Mutations in a minibinder against an Acetobacteraceae SH3 domain-containing protein

The target is an SH3 domain-containing protein from Acetobacteraceae.

Target sequence: MGTAPTAQGTAVAVPADPLLAFAATAAPGMESSVTLPQTGRPTRVRLLRAYNAASGHECREVLLGSGLEERSRLVCQADGTWREARPLLRSGTARP

Starting binder sequence: SPEKKAWISLAEIFDEQAVYVKNNPTPEAIAEHKATATKLEEMMKTTPLSPKIERNARVNIEAVRQL

In silico complex, binder last:
């Protein structure tokens, strides 16, 4: 019994970060559980929407957590690379 | 073009603000998001954008009026 090779090693730039990987591959409305590196614990994630943001970047809004602790994160693709958009601190003046 | 590059830079700030406001719906954050939307809309008057990009930007800017 040979081990079946993984189907295709196609470089669709799936990120190693579990949140980014979920955001890059999930369909809107899909839920999953990912283990965040910071906590080592399973965290509920749901893809809220995929859209073209004002910048023109393809973005994915992901809800993390549940209940009152639920928070949105934004993950966007630029130049074939998925990255989390930096959340602004406090008054939203992180960059001009 | 310098105008388009300036547009994209401000639009990226707008995109980050939209999520920030969802997580932190304070009057201050909402006001900054609205102010950025107004500036972005003003720049659209002088920035040559394709119809698809302009339509996409207007959808995102109009969402601010729901706040």
């Amino acid at each position: 019994m040979g081990t079946a090779p993984t189907a295709q090693g196609t470089a669709v730039a799936v990120p190693a970060d579990p949140l980014l990987a979920f955001a890059a591959t999930a369909a809107p409305g899909m839920e999953s559980s990912v283990t965040l590196p910071q906590t080592g614990r399973p965290t509920r994630v749901r893809l809220l929407r995929a859209y073209n943001a004002a910048s023109g970047h393809e973005c994915r809004e992901v809800l993390l957590g549940s209940g009152l602790e639920e928070r949105s994160r934004l993950v966007c693709q630029a130049d074939g690379t998925w990255r989390e958009a930096r959340p602004l601190l406090r008054s939203g003046t992180a960059r001009p | 073009s310098p105008e388009k590059k300036a547009w994209i830079s401000l639009a990226e700030i707008f995109d980050e603000q939209a999520v920030y406001v969802k997580n932190n719906p304070t009057p201050e954050a909402i006001a900054e998001h609205k102010a950025t939307a107004t500036k972005l809309e003003e720049m659209m008057k002088t920035t040559p954008l394709s119809p698809k990009i302009e339509r996409n930007a207007r959808v995102n800017i109009e969402a601010v009026r729901q706040l």

Every structure described here, and every gain, loss or lack of effect, is computed rather than measured.

The first mutant carries Asp15Ser in the binder's first helix. Asp15 lies against target Ala53 and Ala54 and hydrogen-bonds to the backbone of Ala54 and Ser55 and to the Ser55 side chain. The mutant ranks far lower than the start, which remains the working design. No reliable bound arrangement emerges. Serine is probably too short to replace a carboxylate that accepts hydrogen bonds along this target loop.

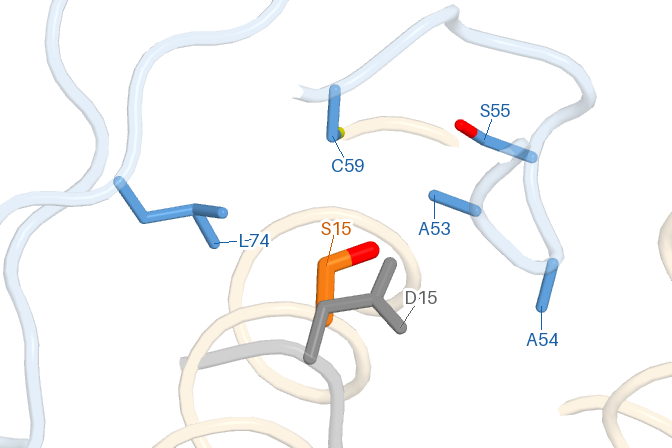
Asp15Ser near target Ala53, Ala54 and Ser55, with the old side chain gray, the new one orange and target residues blue. Each close-up shows one of several predicted models, with close polar atoms joined by dashes; the description keeps to bonds found in a majority of the models.

Gln17Tyr and Lys22Ser change the same helix. Gln17 touches target Leu88, while Lys22 forms a salt bridge with target Glu61 near the like-charged Arg49. The pair underperforms in silico and is dropped. The binder's placement becomes uncertain, and the cost cannot be assigned to either mutation.

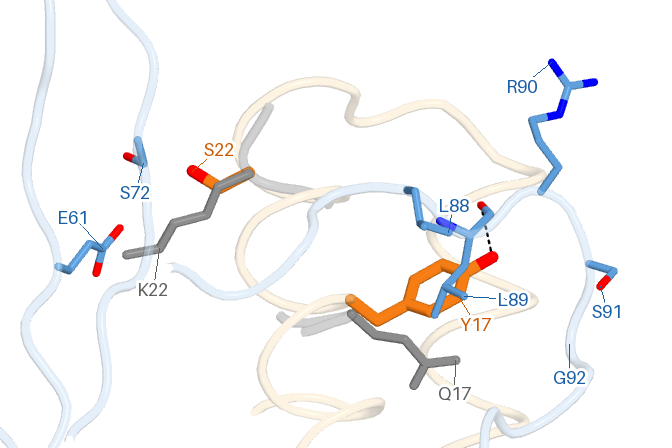
Gln17Tyr and Lys22Ser with target Glu61, Ser72 and Leu88.

Asn56Asp alters a third-helix residue that rests on target Asn52 and hydrogen-bonds to the backbone of Asn52 and Ala53. The mutation is predicted to boost binding and enters the working design. Asp56 keeps the packing but loses those hydrogen bonds, while binder Glu16 gains one to the backbone of target Arg86. The local contacts do not explain the gain, though the added negative charge may contribute.

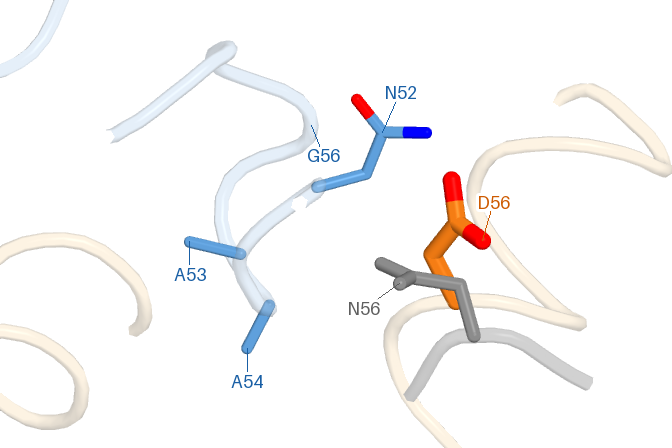
Asn56Asp beside target Asn52, Ala53 and Gly56.

Glu12Ser shortens a first-helix side chain that both packs against and hydrogen-bonds to target His57. The modelled interface deteriorates, so Glu12 stays. Ser12 only grazes target Ser55, and the bond from binder Glu16 to target Arg86 disappears. Serine apparently cannot span the distance to the histidine.

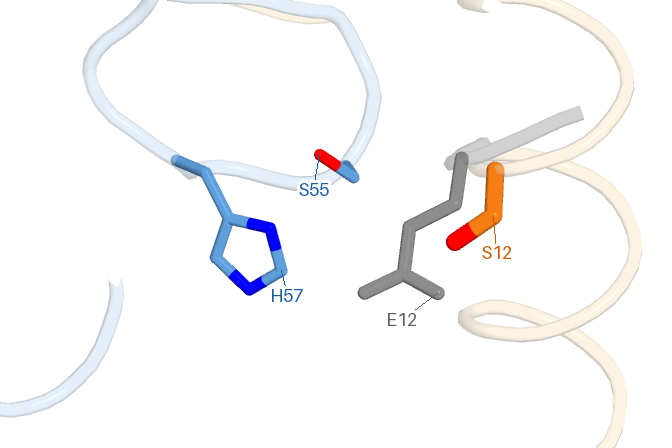
Glu12Ser with target Ser55 and His57.

Glu12His comes paired with Asn60Trp. Glu12 engages target His57, and Asn60, in the third helix, hydrogen-bonds to the backbone of target Asn52 while touching Ala53 and Ala54. This mutant ranks far lower and is set aside. It has no dependable pose. A bulky indole may fit poorly so near the target backbone, but either mutation could be responsible.

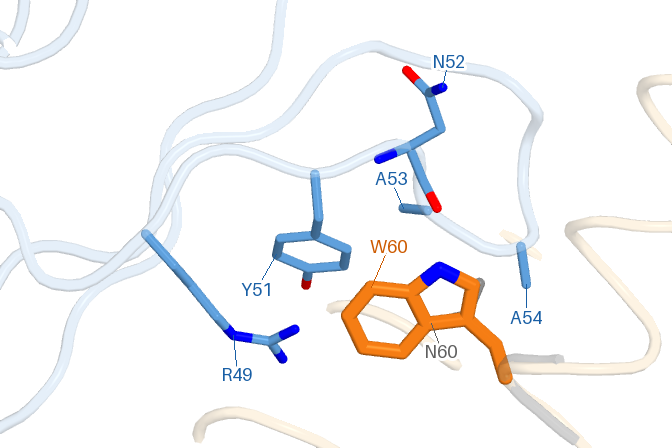
Asn60Trp, laid onto the earlier design's pose, near target Asn52, Ala53 and Ala54.

Ala31Lys changes a second-helix residue with no lasting target contact, while Asp56Asn restores the amide beside target Asn52. Together they are predicted to diminish binding, and neither is kept. Lys31 also finds no steady partner, and Asn56 regains a hydrogen bond to the backbone of target Ala53. The result agrees with the earlier preference for aspartate: an extra hydrogen bond need not make a better design.

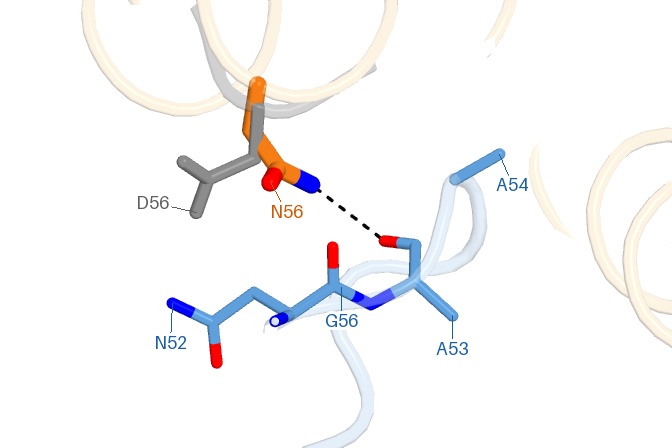
Asp56Asn beside target Asn52 and Ala53.

Ile8Trp and Glu16His both fall in the first helix. Ile8 brushes target Ser55 and His57, while Glu16 lies on target Ala85 and Arg86 and bonds to the latter's backbone. The mutant underperforms severely in silico and is discarded. With no trustworthy placement, crowding by tryptophan cannot be distinguished from a poor fit of histidine.

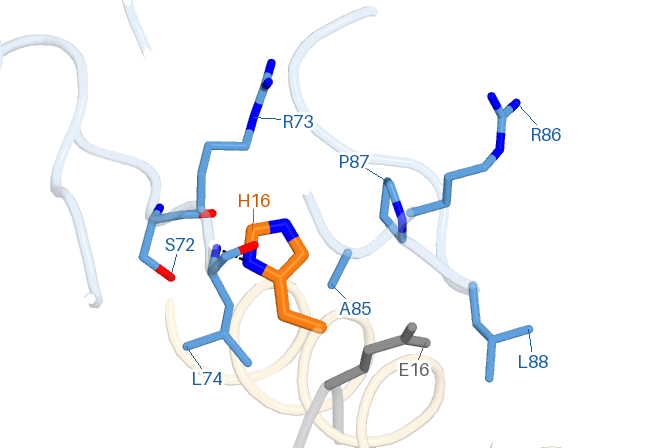
Glu16His near target Ala85, Arg86 and Pro87.

Val19Leu enlarges a first-helix residue seated on the target strand at Ser72, Arg73 and Leu74. It ranks lower, and valine is retained. Leu19 keeps those partners and reaches target Glu61, and binder Trp7 settles against target Ala54 and Ser55. However, binder Asn23 loses its packing against target Arg71 and Ser72, and binder Glu16 loses its backbone hydrogen bond. The longer side chain may nudge the helix away from its other partners.

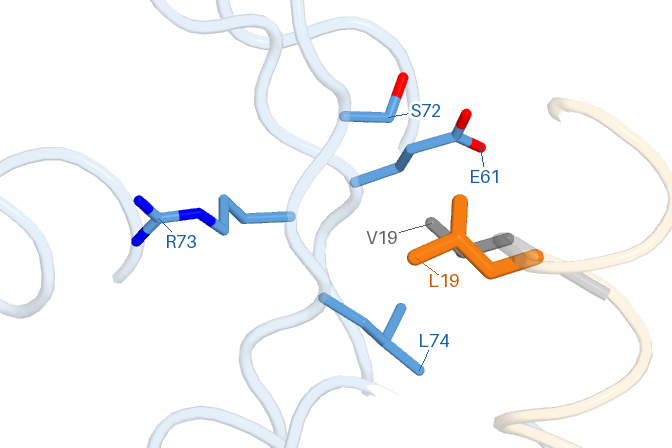
Val19Leu with target Glu61, Ser72, Arg73 and Leu74.

Glu12His next appears with Gln17Ile. Glu12 bonds to target His57, whereas Gln17 has no persistent contact in the working design. The modelled interface deteriorates sharply, and both are rejected. No clear pose is found. Both His12 mutants fare badly, which casts suspicion on histidine, although neither isolates it.

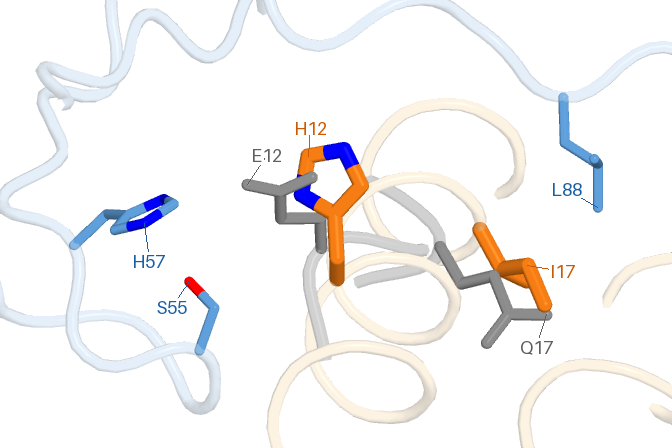
Glu12His and Gln17Ile with target Ser55, His57 and Leu88.

Lys52Gly removes a third-helix side chain that only skims target Asn52. It is predicted to diminish binding greatly, so lysine stays. The mutant cannot be placed with confidence, and so faint a contact hardly explains the loss. Glycine may destabilize the helix, or the missing charge may matter.

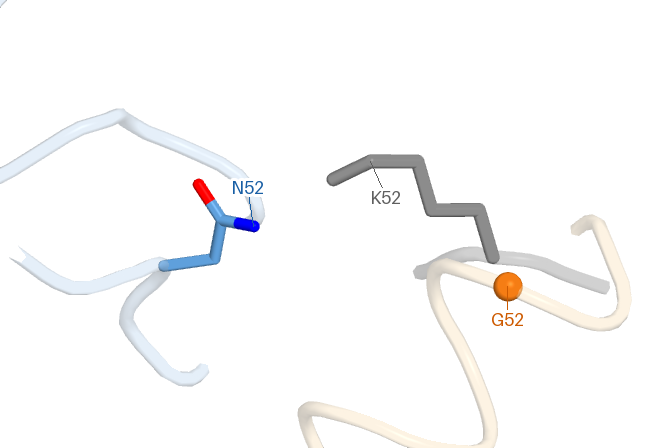
Lys52Gly, laid onto the earlier design's pose, beside target Asn52.

Trp7Phe and Glu16Gln shrink an aromatic ring and remove a charge. Trp7 lightly touches target Ala54, and Glu16 contacts target Ala85 and Arg86. The mutant strongly outperforms the working design in silico and replaces it. Phe7 remains peripheral. Gln16 loses the backbone hydrogen bond but extends its packing to target Pro87, and binder Lys52 gains a bond to the backbone of target Gly56. A neutral side chain may lie more comfortably along the loop, but the two mutations cannot be credited separately.

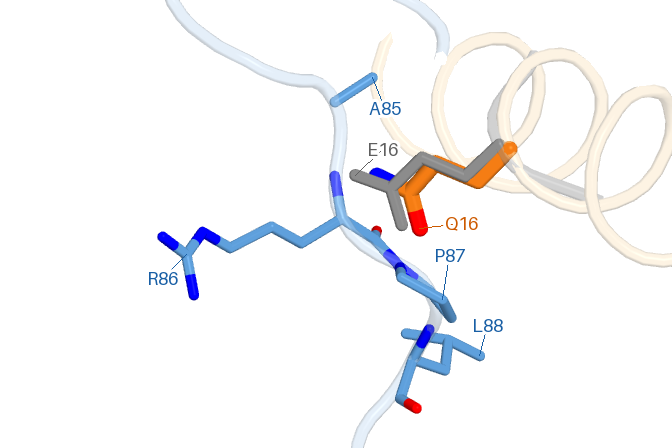
Glu16Gln with target Ala85, Arg86 and Pro87.

Glu12Arg reverses the charge facing target His57, and Gln16Asn shortens the residue covering target Ala85 to Pro87. The pair ranks far lower and is not adopted. Arg12 still packs against and hydrogen-bonds to His57. Asn16 touches target Ala85 and Leu88 and bonds to the Arg86 backbone, but leaves Pro87. Either the positive charge or the reduced reach could account for the loss.

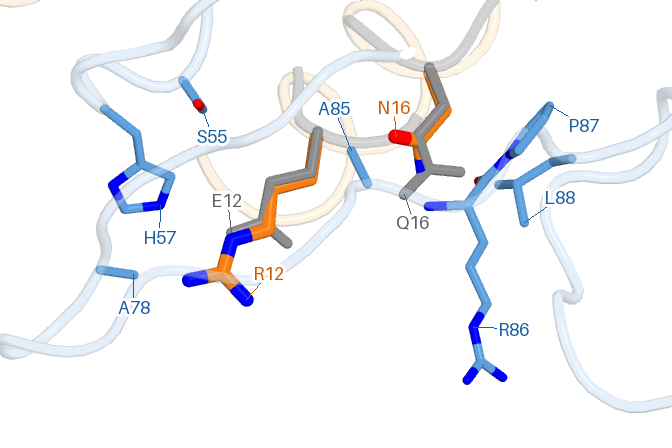
Glu12Arg and Gln16Asn with target His57 and Ala85 to Leu88.

Asp15Leu and Asp56Tyr replace two carboxylates, the first bonded to target Ala54 and Ser55, the second now resting on target Asn52 and Gly56. A large deterioration of the modelled interface follows, and both aspartates stay. No convincing pose remains. Leucine's side chain cannot form hydrogen bonds, which fits the earlier serine result, though tyrosine may add its own cost.

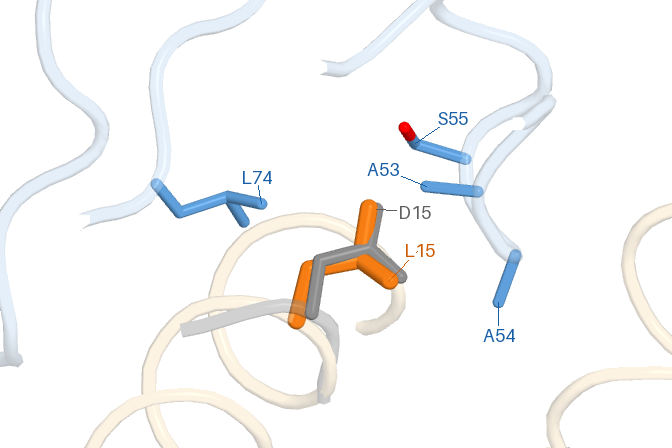
Asp15Leu, laid onto the earlier design's pose, near target Ala53, Ala54 and Ser55.

Ala57Val adds bulk to a third-helix residue that just reaches target Ala54. In silico it underperforms by a wide margin and is dropped. Val57 packs against Ala54 and binder Glu12 gains target Ser55, but binder Gln16 loses target Ala85 and binder Lys52 loses its bond to target Gly56. The branched side chain, also less suited to a helix, probably disturbs how the binder sits.

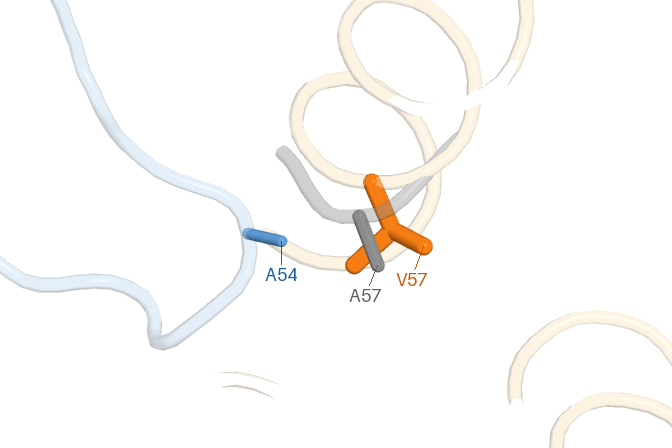
Ala57Val beside target Ala54.

Gln16Tyr is combined with Asn24Leu. Gln16 spans target Ala85, Arg86 and Pro87, while Asn24 sits in a binder loop without steady target contact. This mutant ranks higher and becomes the working design. Tyr16 covers the same residues, and Leu24 gains no partner. A broad aromatic face plausibly suits the proline ring and the aliphatic part of arginine, although an indirect contribution from leucine is possible.

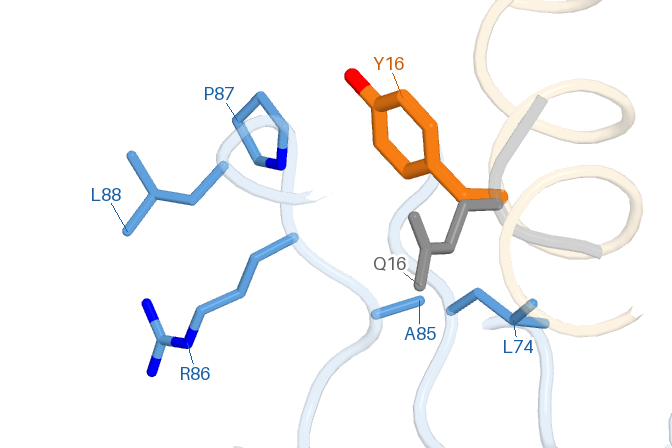
Gln16Tyr with target Ala85, Arg86 and Pro87.

Ser9Lys changes a first-helix position with no stable target contact, and Tyr16Gln takes the ring off target Ala85 to Pro87. The combination is predicted to diminish binding and is not kept. Lys9 makes no lasting contact. Gln16 touches Ala85 and Arg86 and bonds to the Arg86 backbone, but misses Pro87. This again suggests that covering the loop matters more than bonding to it, with Lys9 as a caveat.

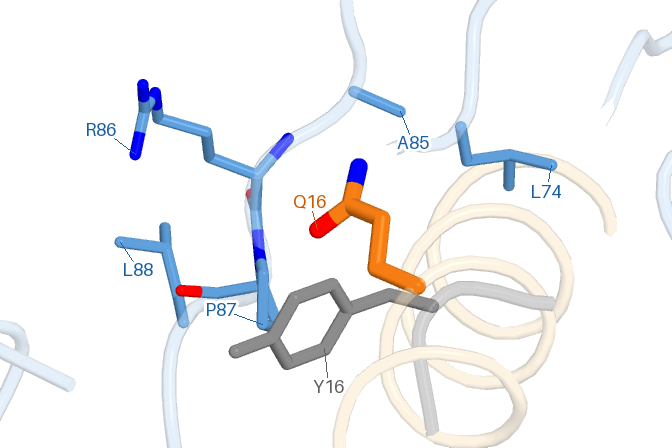
Tyr16Gln with target Ala85, Arg86 and Pro87.

Ala57Tyr puts a large ring where alanine grazes target Ala54. The mutant ranks lower, and alanine stays. Tyr57 packs against target Ala53 and Ala54 and bonds to the Ala54 backbone, but the binder shifts. Its Phe7 and Ile8 gain packing on that loop, while its Ala11 leaves target Ala54 and Ser55 and its Glu12 loses the bond to target His57. As with valine, added bulk seems to buy local contact at the expense of the wider fit.

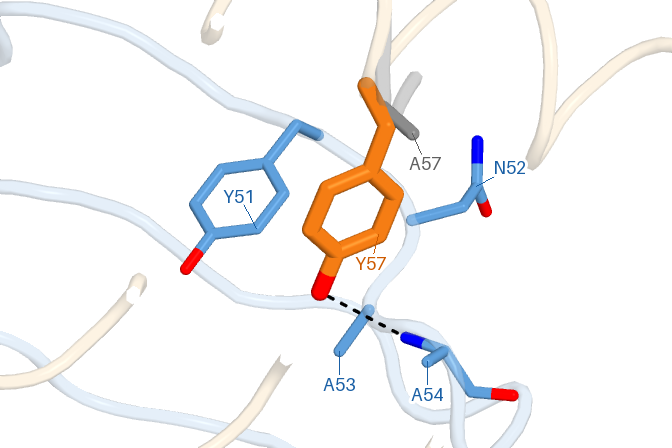
Ala57Tyr, with the old binder laid onto the new pose, near target Ala53 and Ala54.

Ser9Glu accompanies Lys22Ser. Ser9 has no regular target partner, and Lys22 pairs with target Glu61 close to Arg49. The ranking is essentially unchanged, and the working design stands. Glu9 makes no steady contact, Ser22 only brushes target Glu61 and Ser72, and binder Asp56 gains packing against target Gly56. Relief of repulsion from Arg49 may offset the lost salt bridge. In hindsight, Gln17Tyr may have caused the earlier loss alongside Lys22Ser, though the backgrounds differ.

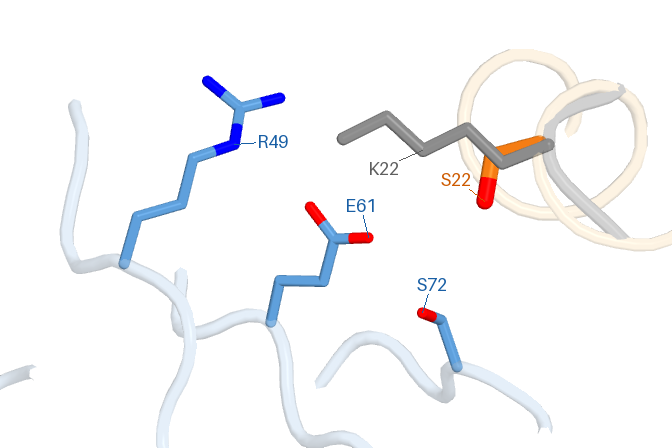
Lys22Ser with target Arg49, Glu61 and Ser72.

Asp56Phe and Asn60Thr alter neighbors on the third helix. Asp56 rests on target Asn52, while Asn60 bonds to that residue's backbone and touches target Ala53 and Ala54. The modelled interface deteriorates greatly, and the pair is rejected. Phe56 still meets Asn52, but Thr60 retains only Ala53. Binder Ala57 gains packing against Ala54, and binder Lys52 loses its bond to target Gly56. The lost backbone bonds or the lost charge could be responsible.

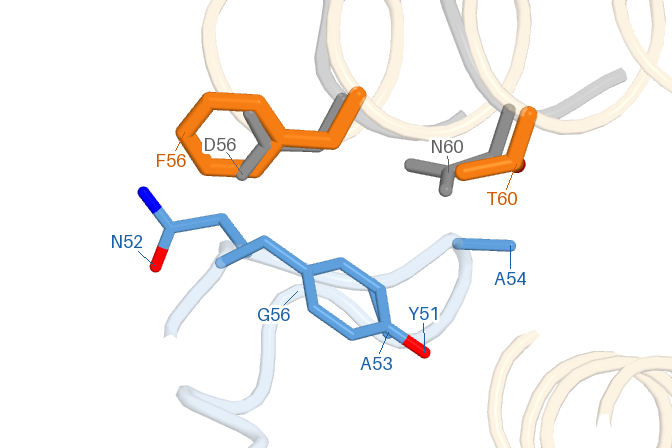
Asp56Phe and Asn60Thr with target Asn52, Ala53, Ala54 and Gly56.

The best design overall is the one produced by Gln16Tyr with Asn24Leu. Relative to the start it carries Trp7Phe, Glu16Tyr, Asn24Leu and Asn56Asp. It ranks far higher than the start, and its interface is predicted with confidence.

Final binder sequence: SPEKKAFISLAEIFDYQAVYVKNLPTPEAIAEHKATATKLEEMMKTTPLSPKIERDARVNIEAVRQL

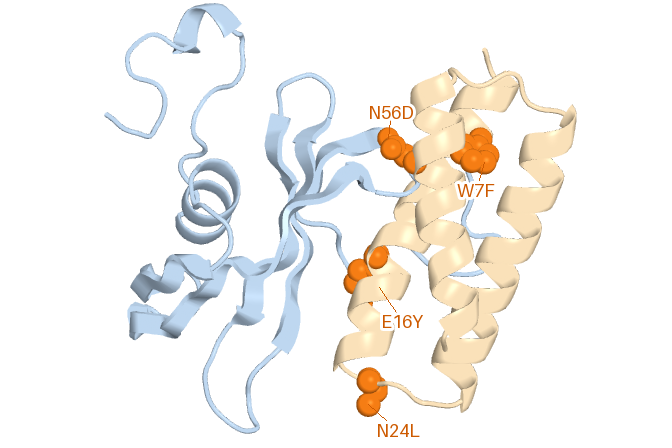
The whole final complex, with the target pale blue, the binder pale orange and side chains that differ from the start as orange spheres.

The predictions favor a binder that holds the target segment from Asn52 to His57 with well-placed polar groups. On the first helix, Asp15 bonds to target Ala54 and Ser55 and Glu12 reaches target His57, with binder Ala11 and Phe14 packing alongside. On the third helix, aspartate is preferred to asparagine at 56, and Lys52 and Asn60 bond to the target backbone, although the case for Asn60 rests on double mutants.

Elsewhere, the favored binder has a neutral side chain at 16 large enough to cover target Ala85 to Pro87, with tyrosine in the highest-ranked design. A compact valine at 19 sits on target Ser72 to Leu74 and lets binder Asn23 meet the same strand. The salt bridge from binder Lys22 appears dispensable. The predictions disfavor serine at binder positions 12 and 15, glycine at 52 and extra bulk at 19 or 57, and, less certainly, histidine or arginine at 12 and aromatic rings at 56 or 60.